# Fitting an antibody to a copper chaperone

How does a binder hold a small protein whose surface mixes oily side chains with charged and polar ones? Covering nonpolar atoms is usually favorable, but a buried polar group needs a partner to replace the water it loses. That problem arises here on a copper chaperone from Methylophilaceae, at a site formed from helix, strand and loops.

Target sequence: MTTYKVEKISCMGCVNAITRVLQQGDATARVDADLTSKLIHVEASLSVEEVQQRLERAGYPAVLQA

Starting antibody Fv: VH: QVQLKESGPGLVAPSQSLSITCTVSGFSLTSHSVNWIRQPPGKGLEWLGMIFPRGLKNYNSALKSRLSITKDNSKSQVFLKMNSLQTDDTARYYCARMSRSSEDSVDFDYWGQGTLVTVSA VL: DIQMTQTTSSLSASLGDRVTISCRASHDIDDHVNWYQQKPDGTLKLLIYYATNLESGVPSRFSGSGSGTDYSLTISNLEQEDVATYFCQQIKSVPLTFGGGTKLEIK

Predicted structure:
């Protein structure tokens, strides 16, 4: 499980959109979000680079959190 | 068939804690978020918070200091705990499933019947 | 927080009527609104999601409309089973908030 900051997450429905975008590359992908801190927790078999590329193309630039 | 059912204490004294269990069937808690909503008698609906499939929680900031939402995926149960009850916490408490719509919607497509909790000395 | 206002708290109409229930948001919610029906026994049911989409199994006499901050639920050809309280809900941001409800009665 990896955590990303997603500044453009503005609503609860954005989590559904992000999840579907990642599921195009890994059907088992799951996403939880803390909408106050704008953090997402991703469980997927995708690499960090692939997660970031897919989310950026969808309009949700994601910054990996250490 | 998707079903949710709340089970709670009915009557609770002020300053005590409330514990309510939402038992679900027809879907997995690892696939859908569950939300808690309450309705004081004769009043409207108030969203309390939610728990995501992976266990991350979001709380209504007005109540955050008193709320805890947890779950047990293997028992298909979601738990609401609220501390420091006062009489204005008297309400019908509902759990509801959040849909996984492809349109970025956040809708409560299935609701439990609700359980009345009365906070009275 | 986004506040949802249903100015009409109670509405009385006749069988077969067309009624419209209004909901106003304090901020532009870009169609991020749902409508729910609460029967007198307290049971809740989703009617409309994302302003205009009819939930599966809901009669076509229900429809949603609006944009920006102003949204409406319309019930055409009113039936006895439509006696209920109707709530709008914004889904734009947390906390998710509801209107105060509009109680519909048949006279």
């Amino acid at each position: 499980m990896t955590t990303y900051k997603v500044e453009k997450i503005s609503c609860m429905g954005c989590v559904n959109a992000i999840t579907r975008v990642l599921q195009q590359g890994d059907a088992t992908a799951r996403v939880d979000a803390d909408l106050t801190s704008k953090l997402i927790h991703v469980e997927a078999s995708l690499s960090v680079e692939e997660v970031q590329q897919r989310l950026e193309r969808a309009g949700y630039p994601a910054v990996l959190q250490a | 068939q998707v079903q949710l059912k709340e089970s709670g204490p009915g009557l609770v004294a002020p300053s005590q804690s409330l514990s309510i269990t939402c038992t679900v069937s027809g879907f997995s808690l690892t696939s859908h978020s569950v939300n808690w909503i309450r309705q004081p008698p004769g009043k409207g609906l108030e969203w309390l918070g939610m728990i995501f499939p992976r266990g991350l929680k979001n709380y209504n900031s007005a109540l955050k200091s008193r709320l805890s939402i947890t779950k047990d995926n293997s028992k298909s149960q979601v738990f609401l705990k609220m501390n420091s009850l006062q009489t204005d916490d008297t309400a019908r408490y509902y759990c509801a499933r959040m849909s996984r719509s492809s349109e970025d919607s956040v809708d409560f497509d299935y609701w439990g019947q609700g359980t009345l909790v009365t906070v009275s000395a | 927080d986004i506040q949802m206002t249903q100015t009409t708290s109670s509405l009385s109409a006749s069988l077969g009527d067309r009624v419209t229930i209004s909901c106003r948001a304090s901020h532009d919610i870009d169609d991020h609104v749902n409508w729910y029906q609460q029967k007198p026994d307290g049971t809740l049911k989703l009617l409309i999601y994302y302003a205009t989409n009819l939930e599966s199994g809901v009669p076509s006499r229900f429809s949603g409309s609006g944009s920006g901050t102003d949204y409406s639920l319309t019930i055409s050809n009113l039936e006895q089973e439509d006696v209920a309280t109707y709530f709008c809900q914004q889904i734009k941001s947390v906390p998710l908030t509801f209107g105060g409800g509009t109680k519909l009665e048949i006279k």

Every structure and binding effect described here is a computed prediction, not a measurement. Residues are numbered sequentially along each chain, and antibody residues are marked heavy or light. Each step is compared with the parent sequence, the best design so far.

## Step 1: Heavy V106I

Problem: The starting antibody has no reliable placement on the target, so the contacts of heavy Val106 in CDR-H3 are unknown. What does one more carbon do?

Solution: Isoleucine is predicted to be tolerated, without clear gain. The placement stays uncertain, and valine is kept.

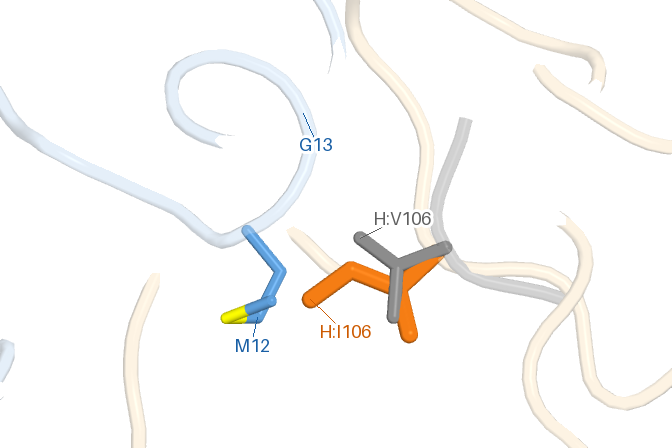
Heavy V106I beside target Met12 and Gly13, with the old side chain gray, the new one orange and target residues blue. Only one of the repeated predictions is pictured each time, with dashes for its possible hydrogen bonds; the text follows the consensus of the predictions, so the two can differ.

## Step 2: Heavy L56K

Problem: Heavy Leu56 in CDR-H2 has no established partner. How does a flexible, positively charged lysine compare?

Solution: Predicted affinity falls, and leucine stays. Lysine may be costly to remove from water, though no dependable model shows this.

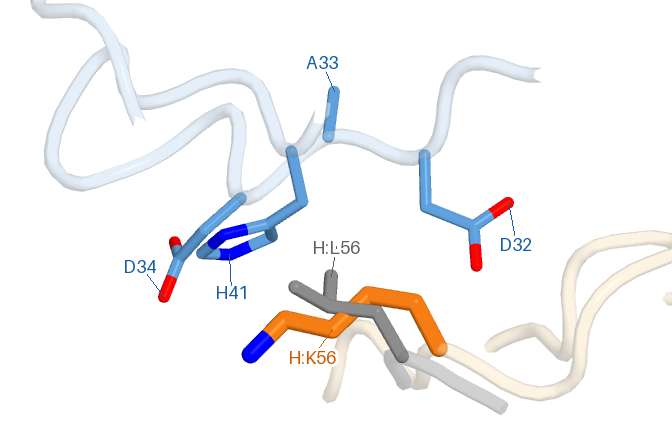
Heavy L56K with target Asp32, Ala33, Asp34 and His41.

## Step 3: Heavy F52H

Problem: The contacts of heavy Phe52 in CDR-H2 are also unresolved. What happens with histidine, a smaller and more polar ring?

Solution: The change is predicted to be damaging and is dropped. Lost nonpolar surface is a possible cause, but the binding geometry remains unclear.

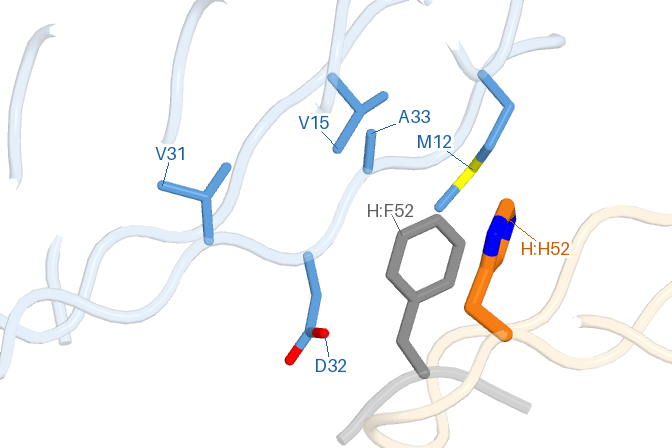
Heavy F52H among target Met12, Val15, Val31, Asp32 and Ala33.

## Step 4: Light S93E

Problem: Light Ser93 in CDR-L3 has no known contacts. What follows from a longer, negatively charged glutamate?

Solution: Predicted affinity holds about level. No trustworthy pose emerges to reveal a partner for the charge, and serine remains.

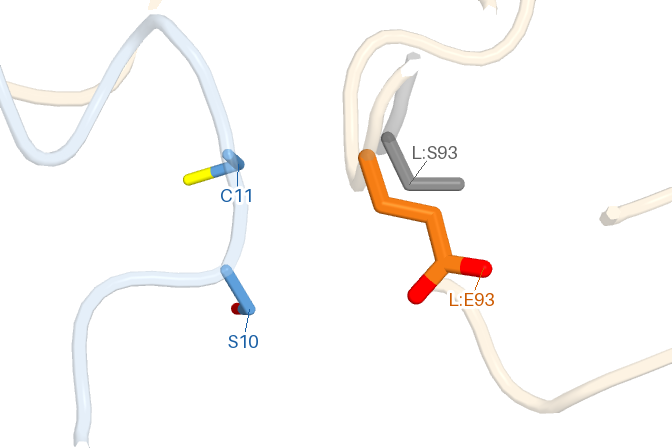
Light S93E near target Ser10 and Cys11.

## Step 5: Light K92G

Problem: Light Lys92, next door in CDR-L3, cannot yet be placed against the target. What if its side chain is removed?

Solution: The modelled interaction gets weaker, so lysine stays. Glycine may loosen the loop, but the docking is too uncertain to tell.

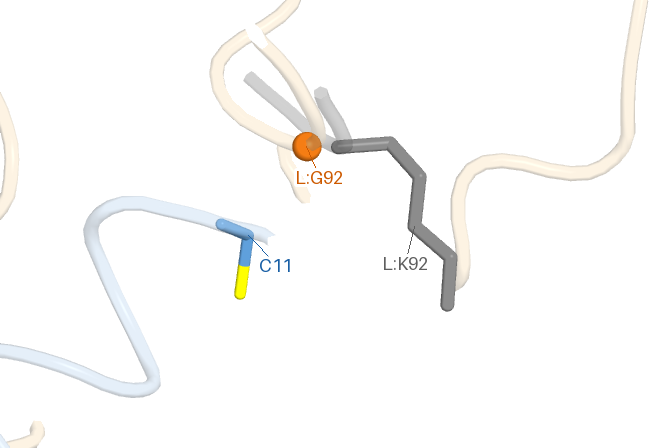
Light K92G near target Cys11.

## Step 6: Heavy M50W

Problem: Heavy Met50, at the base of CDR-H2, has no defined contacts. How does a broad tryptophan ring fare there?

Solution: This change is expected to reduce affinity and is discarded. The complex is still unresolved; perhaps the rigid ring fits less easily than pliable methionine.

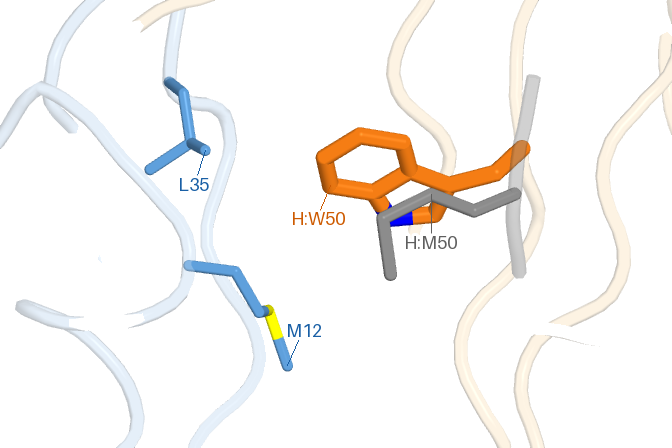
Heavy M50W with target Met12 and Leu35.

## Step 7: Heavy N58F

Problem: What heavy Asn58 in CDR-H2 touches is unknown so far. What comes of trading its amide for an aromatic ring?

Solution: The predicted effect is negative, and asparagine stays. No firm pose explains this, although phenylalanine lacks the amide's ability to form hydrogen bonds.

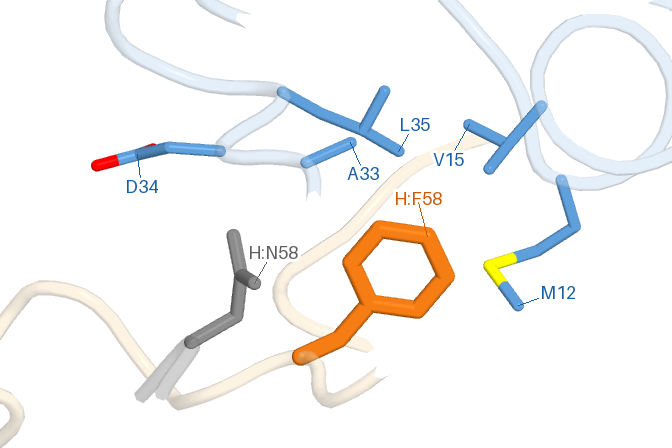
Heavy N58F with target Met12, Val15, Ala33, Asp34 and Leu35.

## Step 8: Light S93N

Problem: Light Ser93 still has no assigned partner. How does asparagine, larger but also neutral and polar, compare?

Solution: Predicted affinity is essentially unchanged, and the parent sequence stands. Light Asn93 only grazes target Ser10 and Cys11, probably too lightly to matter.

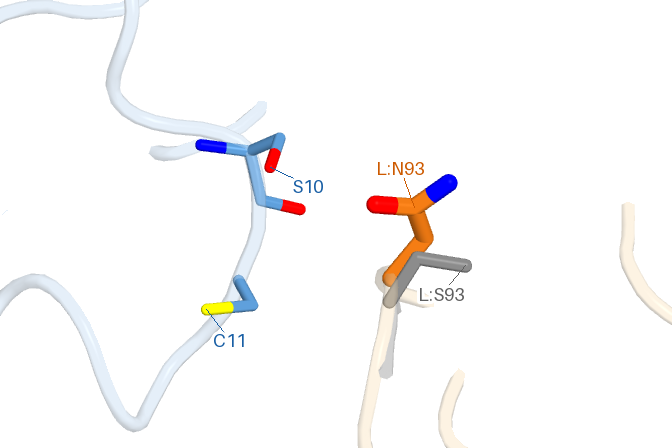
Light S93N beside target Ser10 and Cys11.

## Step 9: Light V94Y

Problem: The surroundings of light Val94 in CDR-L3 are undetermined. What does a much larger tyrosine do?

Solution: Tyrosine is predicted to be damaging, so valine is retained. Bulk could be the cause, but there are no reliable contacts to check.

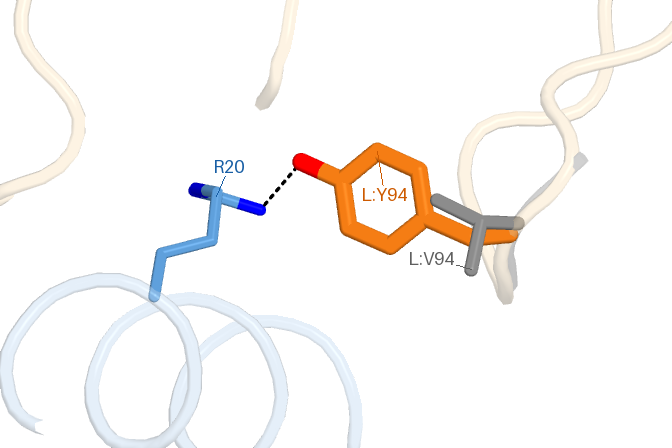
Light V94Y with target Arg20, the old binder superimposed on the new pose.

## Step 10: Heavy S102W

Problem: Heavy Ser102 in CDR-H3 has no settled position on the target. What happens when this small polar residue becomes tryptophan?

Solution: Predicted affinity falls, and the change is set aside. The model remains too uncertain to supply a reason.

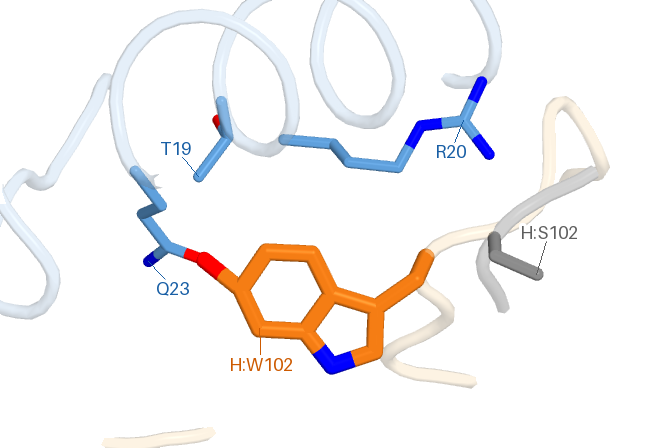
Heavy S102W near target Thr19, Arg20 and Gln23.

## Step 11: Heavy G55W

Problem: Heavy Gly55 in CDR-H2 has neither a side chain nor known contacts. What is the effect of tryptophan here?

Solution: The modelled interaction gets weaker, and glycine stays. The pose is again doubtful, but the loop may need a backbone bend that glycine adopts most easily.

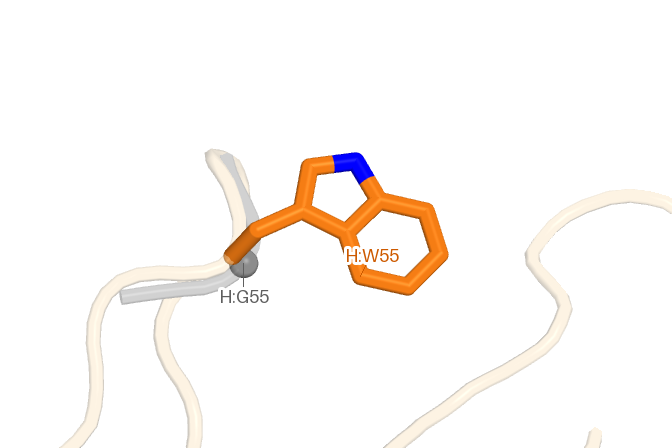
Heavy G55W, the old binder superimposed on the new pose, with no target residue near enough to draw.

## Step 12: Heavy L56M

Problem: Heavy Leu56 still lacks defined contacts. How does methionine, similar in size but unbranched, compare?

Solution: Predicted affinity rises sharply, and this design becomes the parent sequence. The antibody now has a credible pose. Heavy Met56 lies against target Asp32, Ala33, Asp34 and His41, and its backbone hydrogen-bonds to Asp32.

Leucine has the same backbone groups, so the side chain probably decides the fit. Methionine may settle along the target's strands more easily than branched leucine. Lysine is unbranched too, yet its predicted effect is negative, which suggests that this spot wants a flexible, uncharged chain despite the nearby aspartates.

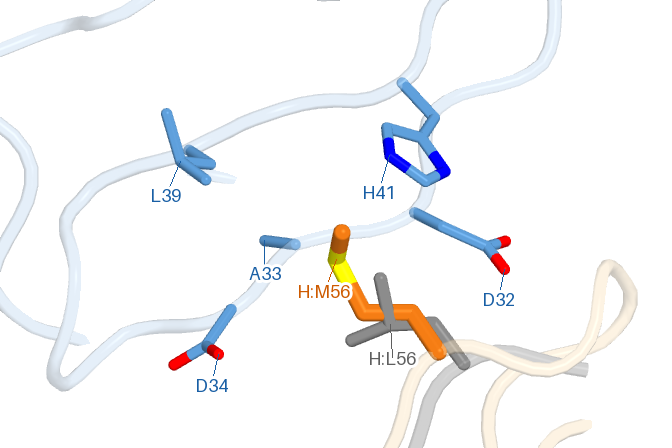
Heavy L56M with target Asp32, Ala33, Asp34, Leu39 and His41.

## Step 13: Heavy R100W

Problem: In the new parent sequence, heavy Arg100 in CDR-H3 only brushes target Asn16. What happens when tryptophan replaces it?

Solution: The change is predicted to be advantageous and is carried forward. Heavy Trp100 rests against Met12, Val15 and Asn16 on the target's helix. Its ring probably covers the nonpolar methionine and valine better than charged arginine can.

Contacts shift elsewhere too. Light Lys92 gains a backbone-to-backbone hydrogen bond with target Met12, and light Leu96 now presses on that methionine. Meanwhile, heavy Phe52 loses its contact with Met12, and heavy Ser105 loses its backbone hydrogen bond to target Asn16. The benefit may reflect this whole rearrangement.

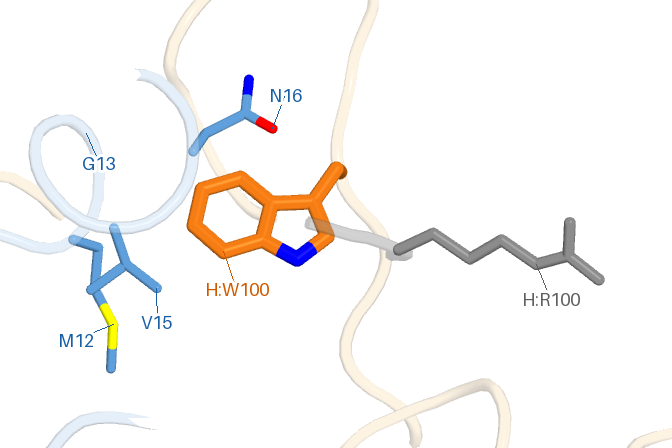
Heavy R100W with target Met12, Gly13, Val15 and Asn16, the old binder superimposed on the new pose.

## Step 14: Light S93V

Problem: Light Ser93 now makes only glancing contact with target Ser10. What does a small, nonpolar valine do in its place?

Solution: Valine is expected to enhance affinity and joins the parent sequence. Light Val93 nestles against target Cys11, whose sulfur-bearing side chain plausibly suits a nonpolar neighbor. Polar glutamate and asparagine bring no predicted gain here, though they are tested in the starting antibody, so the comparison is imperfect.

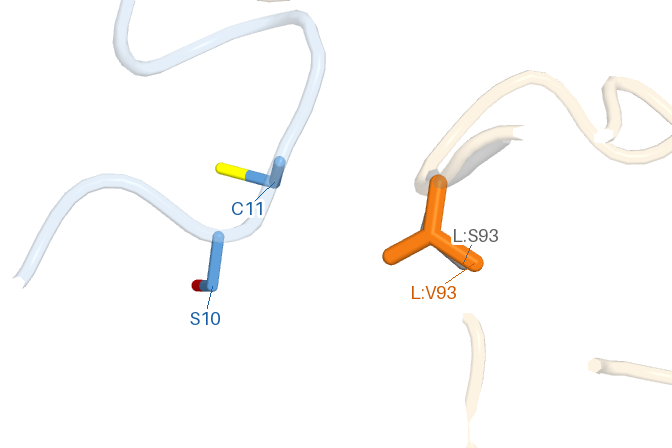
Light S93V beside target Ser10 and Cys11.

## Step 15: Light K92A

Problem: Light Lys92 hydrogen-bonds to target Met12, backbone to backbone. What happens when its side chain is trimmed to alanine?

Solution: The predicted effect is negative, and lysine is kept. Light Ala92 makes the same hydrogen bond, so the contacts do not explain the loss. Since glycine also lowers predicted affinity, lysine's length or charge may help indirectly, perhaps by supporting the loop.

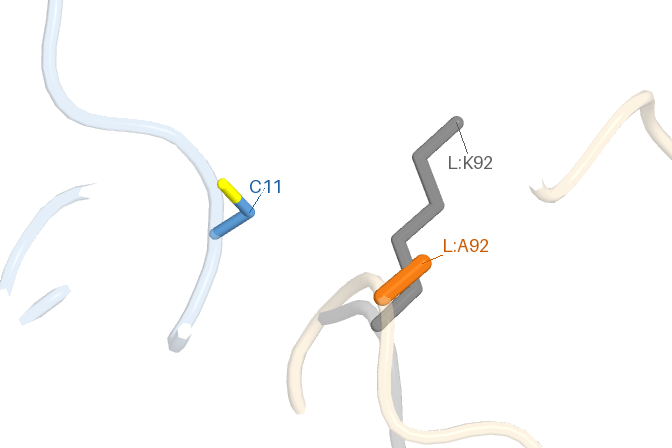
Light K92A near target Cys11.

## What this target wants

The best design carries heavy L56M + heavy R100W + light S93V. Its modelled interface is well defined, and its predicted affinity is far above that of the start.

Final sequence: VH: QVQLKESGPGLVAPSQSLSITCTVSGFSLTSHSVNWIRQPPGKGLEWLGMIFPRGMKNYNSALKSRLSITKDNSKSQVFLKMNSLQTDDTARYYCARMSWSSEDSVDFDYWGQGTLVTVSA VL: DIQMTQTTSSLSASLGDRVTISCRASHDIDDHVNWYQQKPDGTLKLLIYYATNLESGVPSRFSGSGSGTDYSLTISNLEQEDVATYFCQQIKVVPLTFGGGTKLEIK

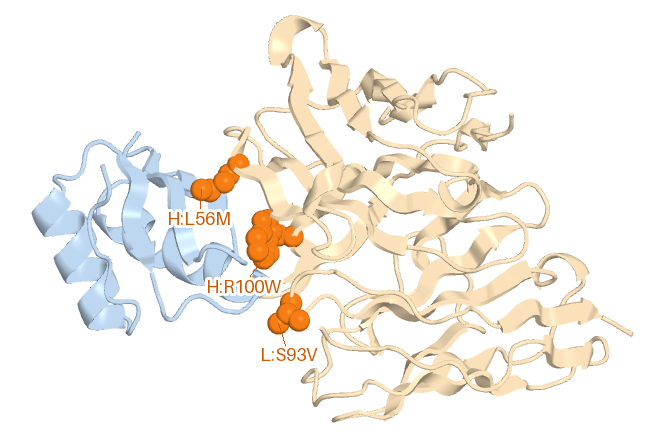
The whole final complex, with the target pale blue, the antibody pale orange and side chains that differ from the start as orange spheres.

Along the target's strands, the predictions favor flexible, uncharged methionine at heavy position 56, which in the final model also reaches target Leu39 and Ile40. Its backbone joins those of heavy Arg54 and Gly55 in hydrogen-bonding to target Asp32. Heavy Phe52 covers target Val15 and Asp32, while heavy Asn58 hydrogen-bonds to the backbone of target Ala33 and Leu35.

Around target Met12, they favor nonpolar cover: a large aromatic at heavy position 100, supported by heavy Val106 and light Leu96. Compact valines at light positions 93 and 94 meet target Cys11 and Leu35, respectively, and light Lys92 supplies a backbone hydrogen bond to Met12.

The model also pairs heavy Arg54 with target Glu43 and heavy Glu103 with target Arg20 in salt bridges, although Arg54 lies near the like charge of target Arg30. No step tests these pairs.

The predictions disfavor shortening light Lys92. In the poorly placed starting antibody, they also disfavor lysine at heavy 56, histidine at heavy 52, and added aromatic bulk at heavy 50, 55, 58 and 102 or light 94. Overall, they favor nonpolar side chains sized to their particular patch, with the loops' hydrogen-bonding groups preserved.